Side-chain substitutions in a minibinder against a Rap1a immunity protein domain

The binder covers the face of a target helix lined with glycines and hydrophobic side chains, along with the neighbouring loops and the edge of an adjacent helix. The target is a Rap1a immunity protein domain-containing protein from Parashewanella spongiae, and the binder has 85 residues. All structures and binding outcomes here are computed predictions, with none measured in an assay.

Target sequence: MWKKALVATLAVASSTTSADFFDGNELVHRLNGGDANTSFSKGLAAGFIVGVYDTVGSKYCPPSNIYTGQLYLVVRKYLDANPEQLQSPASKLVEEAVAEAFPCDKPYK

Starting binder sequence: DELERLRRAIDRLRDLRVNNPYFKYFLYSFKFALAAGSDAGDADELGNPDVRREIREFATKMLRKAEESGEAAIVEVAKTIIRLA

In the starting model, binder helix 2 lies along the target from F40 to T55, while helix 3 reaches target F21, F22, R30 and F40. Substitutions always refer to the binder. Each variant is made from, and compared with, the best design so far, called the parent sequence.

Variant 1. With S29I in place, the target is predicted to be engaged far worse than by the parent sequence. In helix 2, the serine hydrogen-bonds to the backbone of target L44 and F48. Isoleucine packs against both but cannot form those bonds, and binder K24 loses its hydrogen bond to target T55. A branched side chain may be too bulky where the helices approach so closely.

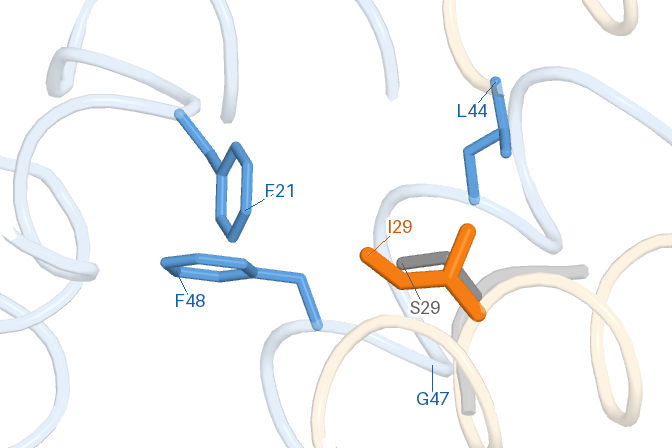
Substitution S29I near target F21, L44, G47 and F48, with the old side chain gray, the new one orange and target residues blue. The close-ups each come from a single predicted structure, whose polar contacts are dashed; the text goes by what most predictions agree on, which may be fewer bonds.

Variant 2. Upon substitution of Y28R and D50R, the modelled complex forms far less readily. In helix 2, R28 replaces the tyrosine's hydrogen bond to target D54 with a salt bridge and gives up contact with target V50. In helix 3, R50 rests against target A36 as the aspartate does. Binder K24 and E45 lose hydrogen bonds to the target, but the effects of the two arginines cannot be separated here.

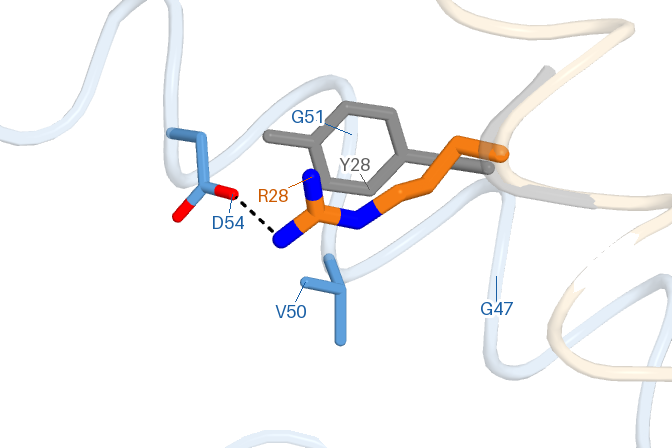
Substitution Y28R beside target G47, V50, G51 and D54.

Variant 3. If we introduce Y25P, we see looser predicted binding. The tyrosine in helix 2 spans target F21, F48, G51, V52 and T55, whereas proline reaches only F48, G51 and V52. The smaller ring covers less of this mostly hydrophobic patch, and proline, lacking a backbone NH, may also disturb the helix.

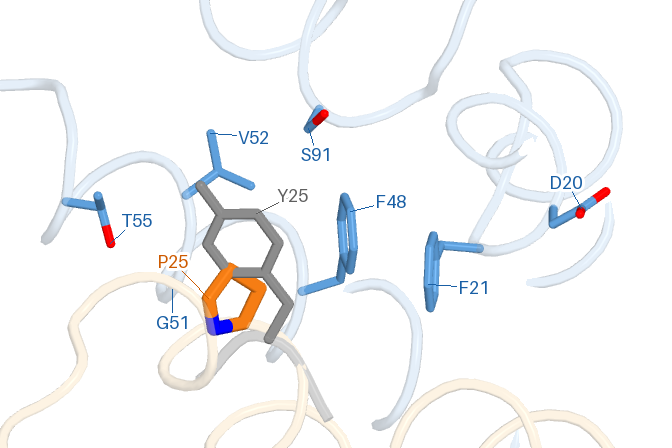
Substitution Y25P with target F21, F48, G51, V52, T55 and nearby residues.

Variant 4. Predicted binding with F30I worsens. The phenylalanine in helix 2 packs against target F40, while isoleucine only grazes target L44. Hydrophobicity alone appears insufficient, probably because the shorter side chain cannot replace the contact between aromatic rings.

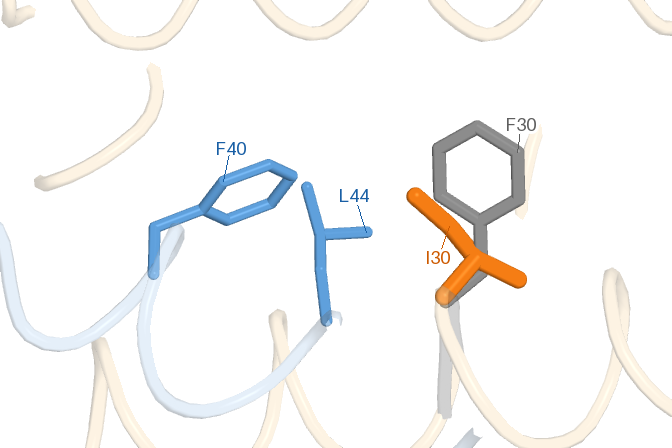
Substitution F30I near target F40 and L44.

Variant 5. With Y22L, Y25Q and A33G in place, modelled engagement of the target is far worse. All three lie in helix 2. L22 retains target F21 but loses A19 and D20, Q25 loses target F21 and T55, and G33 scarcely reaches target F40, G43 and L44, against which the alanine packs. Thinner packing at all three sites plausibly explains the decline, though no single substitution can be blamed.

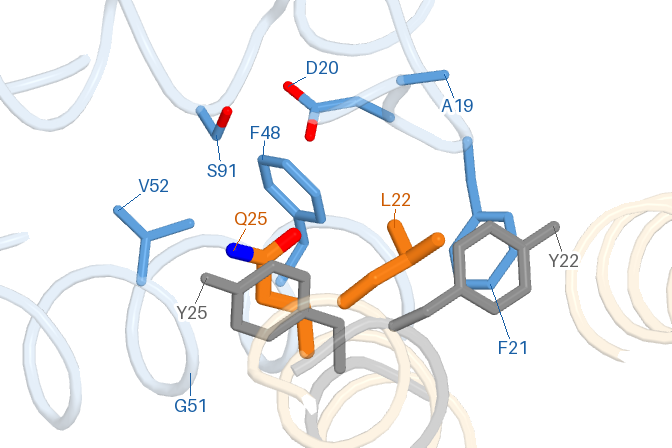
Substitutions Y25Q and Y22L with target A19, D20, F21, F48, G51, V52 and S91.

Variant 6. Upon substitution of A33Y, the complex is predicted to form far less readily. The alanine fits against target F40, G43 and L44, and with tyrosine the binder cannot be placed reliably. The likely reason is that a large ring has no room where the binder helix approaches a target glycine.

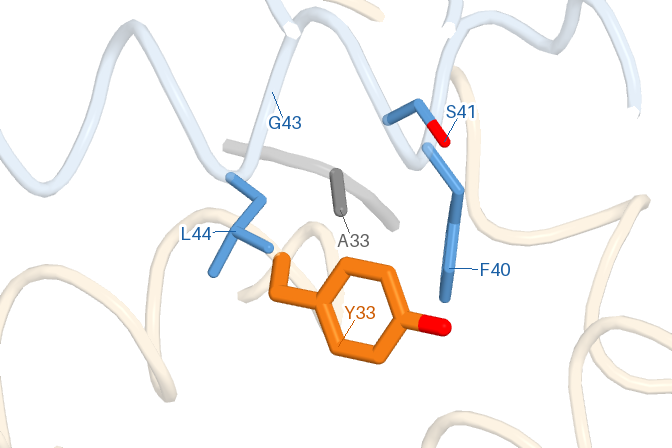
Substitution A33Y near target F40, S41, G43 and L44.

Variant 7. If we introduce Y25R and S29A, we see much looser predicted binding. R25 keeps only target G51 and V52 from the tyrosine's broad footprint. A29 still touches target L44 but lacks the serine's hydrogen bonds. A charged group seems poorly suited to the hydrophobic patch beneath position 25, although this pair does not isolate it.

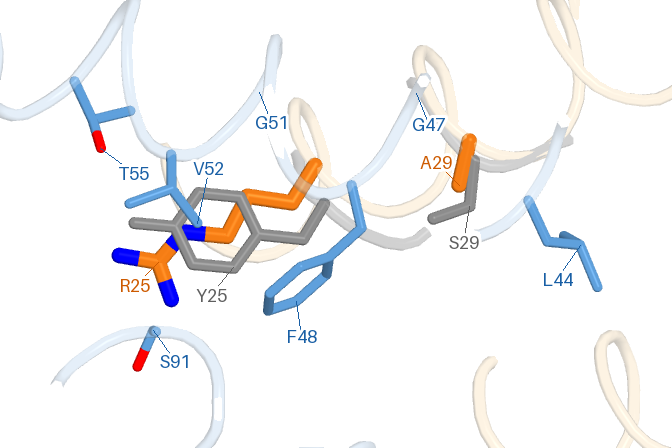
Substitutions Y25R and S29A with target L44, G47, F48, G51, V52, T55 and S91.

Variant 8. Predicted binding with F26A and Y28R improves. In helix 2, A26 maintains contact with target F21 despite its smaller size, and R28 forms a salt bridge with target D54. Binder L34 and E54 also come to rest against target F40. Charge pairing and a slight resettling of the helices could each contribute. Because Y28R is tolerated here, suspicion in variant 2 shifts toward D50R. Both substitutions enter the parent sequence.

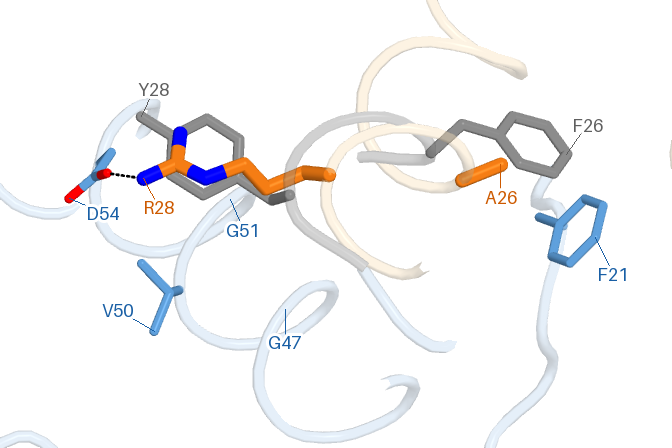
Substitutions Y28R and F26A with target F21, G47, V50, G51 and D54.

Variant 9. With L84A in place, the target is predicted to be engaged worse than by the parent sequence. This position in helix 4 makes no stable target contact with either side chain, so the contacts do not explain the result. The leucine may support the binder's own fold.

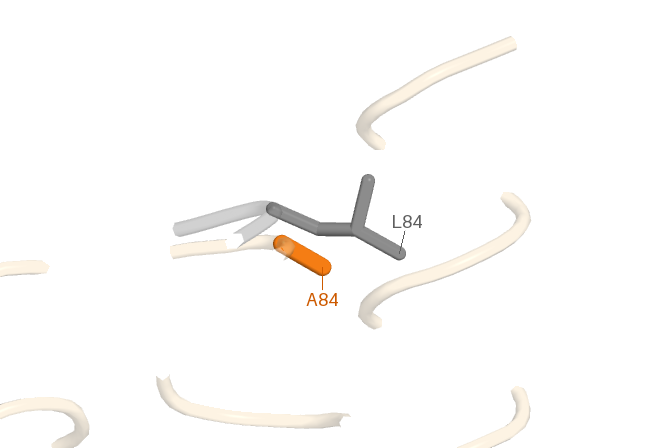
Substitution L84A, with no target residue close enough to be drawn.

Variant 10. Upon substitution of D50R and M62I, the modelled complex forms far less readily. In helix 3, R50 keeps its contact with target A36 and adds a hydrogen bond to that residue's backbone, while I62 touches target F21 as the methionine does. These contacts offer no explanation. D50R again accompanies a large decline, but again with another substitution present.

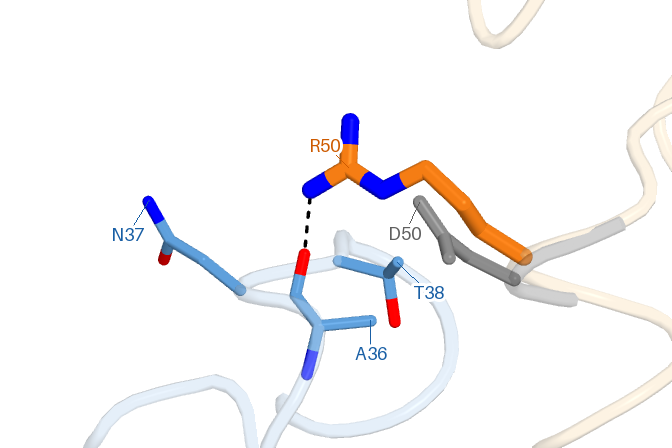
Substitution D50R near target A36, N37 and T38.

Variant 11. If we introduce S29F and F32N, we see much looser predicted binding. F29 touches target G47 in place of L44 and F48, and N32 abandons the phenylalanine's packing against target A46, G47 and V50. Binder Y25 and A36 also lose contacts. Together with S29I, this suggests that bulk at position 29 displaces helix 2, though F32N may contribute.

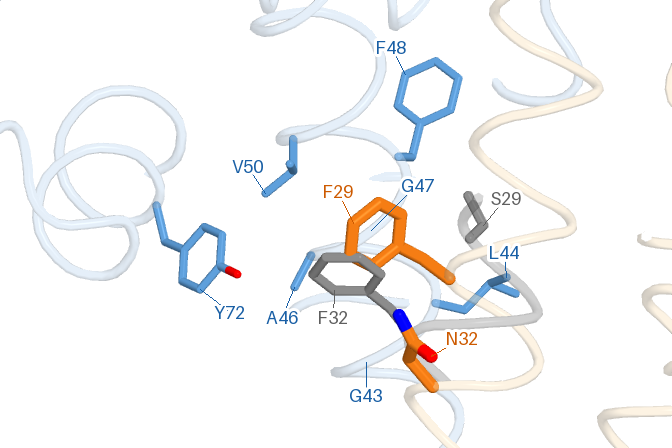
Substitutions S29F and F32N with target L44, A46, G47, F48, V50 and nearby residues.

Variant 12. Predicted binding with A36M and M62K worsens greatly. In the parent sequence, binder A36 meets target S39 and binder M62 meets target F21. The variant yields no dependable binding geometry. Methionine may crowd the first site, or lysine may bring an unfavorable charge to the second.

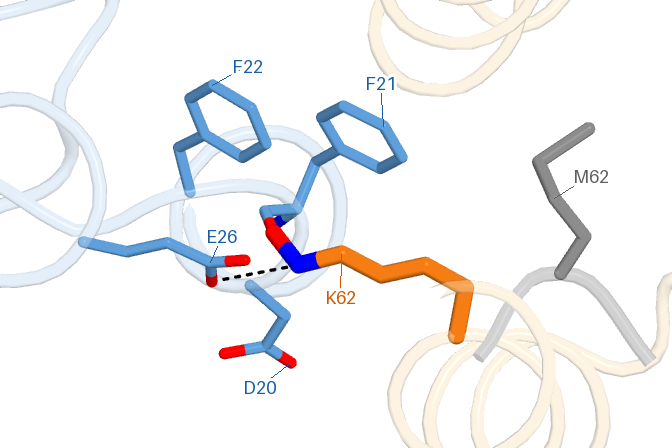
Substitution M62K near target D20, F21, F22 and E26.

Variant 13. With S29A in place, modelled engagement of the target is better than with the parent sequence. Alanine gives up the serine's backbone hydrogen bonds and packs against both target L44 and F48. Small size thus appears to matter more than the hydroxyl, and alanine also favors a helix. This points to Y25R as the likelier problem in variant 7, although that variant has a different parent. S29A is carried forward.

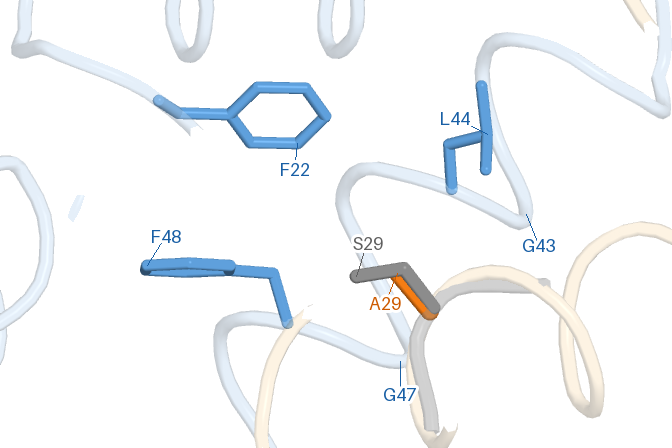
Substitution S29A with target F22, G43, L44, G47 and F48.

Variant 14. Upon substitution of F32G, the complex is predicted to form about as readily. The ring's packing against target A46, G47 and V50 disappears, as does the salt bridge from binder R28 to target D54. Binder A33, however, gains a backbone-to-backbone hydrogen bond with target G43, and R28 reaches target V50. These changes may offset one another. The parent sequence is unchanged.

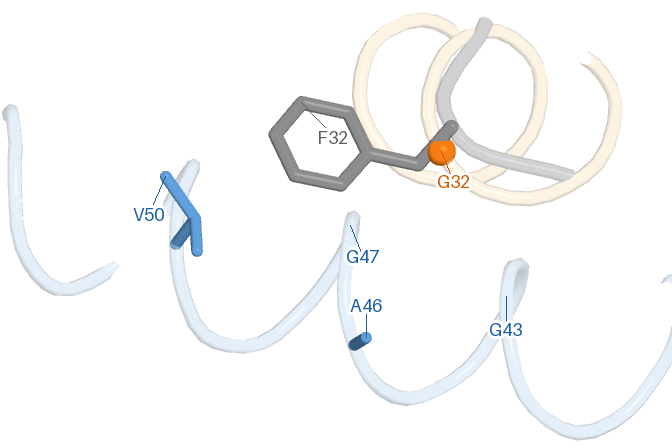
Substitution F32G beside target G43, A46, G47 and V50.

Variant 15. If we introduce V18R, F32G and G37M, we see tighter predicted binding. Position 18, in a loop, has no lasting target contact before or after. G32 again comes with the backbone hydrogen bond between binder A33 and target G43. In helix 2, M37 packs against target F40, whereas the glycine only brushes target S39. As F32G alone is neutral, this added hydrophobic cover is a plausible cause, but it is not isolated. All three substitutions are carried forward.

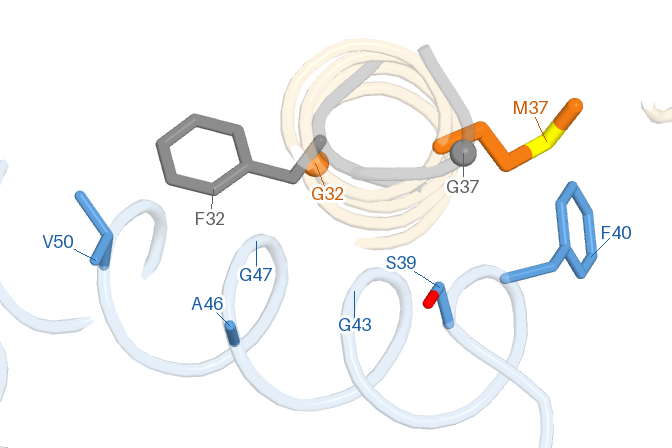
Substitutions F32G and G37M with target S39, F40, G43, A46, G47 and V50.

Variant 16. Predicted binding with E57N holds. The glutamate in helix 3 only skims target R30, and asparagine makes no stable contact. Binder K61 loses its salt bridge to target E26 without evident cost, suggesting that these peripheral charges contribute little. The substitution is not retained.

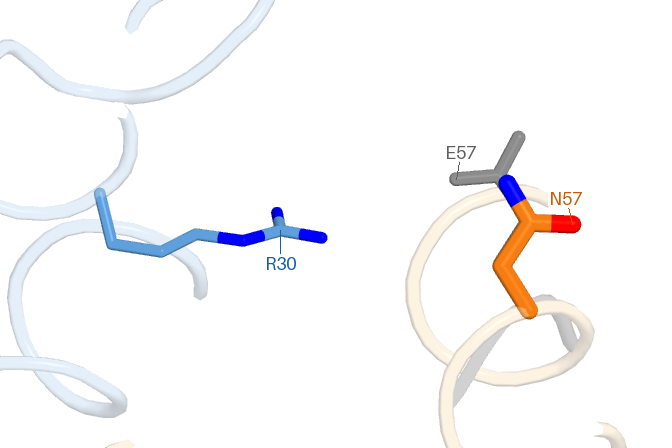
Substitution E57N near target R30.

The best design is variant 15, which carries V18R, F26A, Y28R, S29A, F32G and G37M. It is predicted to bind far better than the starting design, and its interface is modelled with confidence.

Final binder sequence: DELERLRRAIDRLRDLRRNNPYFKYALRAFKGALAAMSDAGDADELGNPDVRREIREFATKMLRKAEESGEAAIVEVAKTIIRLA

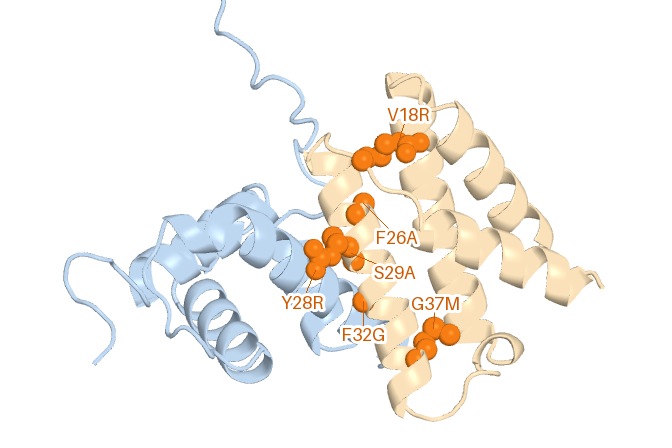
The whole final complex, with the target pale blue, the binder pale orange and side chains that differ from the start as orange spheres.

The predictions favor a binder helix that lies close against the target helix, with small residues at the centre and larger ones on the flanks. Alanine suits binder positions 29 and 33, facing target G43, L44 and F48, and larger side chains there should be avoided. Tyrosine is preferred at binder position 25, over target F48, G51, V52 and T55. Target F40 is best covered by phenylalanine at binder position 30, probably helped by methionine at 37, while binder Y22, A26, F58 and M62 surround target F21.

Arginine at binder position 28 pairs with target D54 in the best design, although its separate benefit is unproven, and the ring at binder position 32 appears dispensable. The predictions also favor keeping binder L84, despite its lack of stable target contact. More tentatively, since these substitutions occur only in combinations, they argue against arginine at binder positions 25 and 50 and against replacing binder A36 or M62.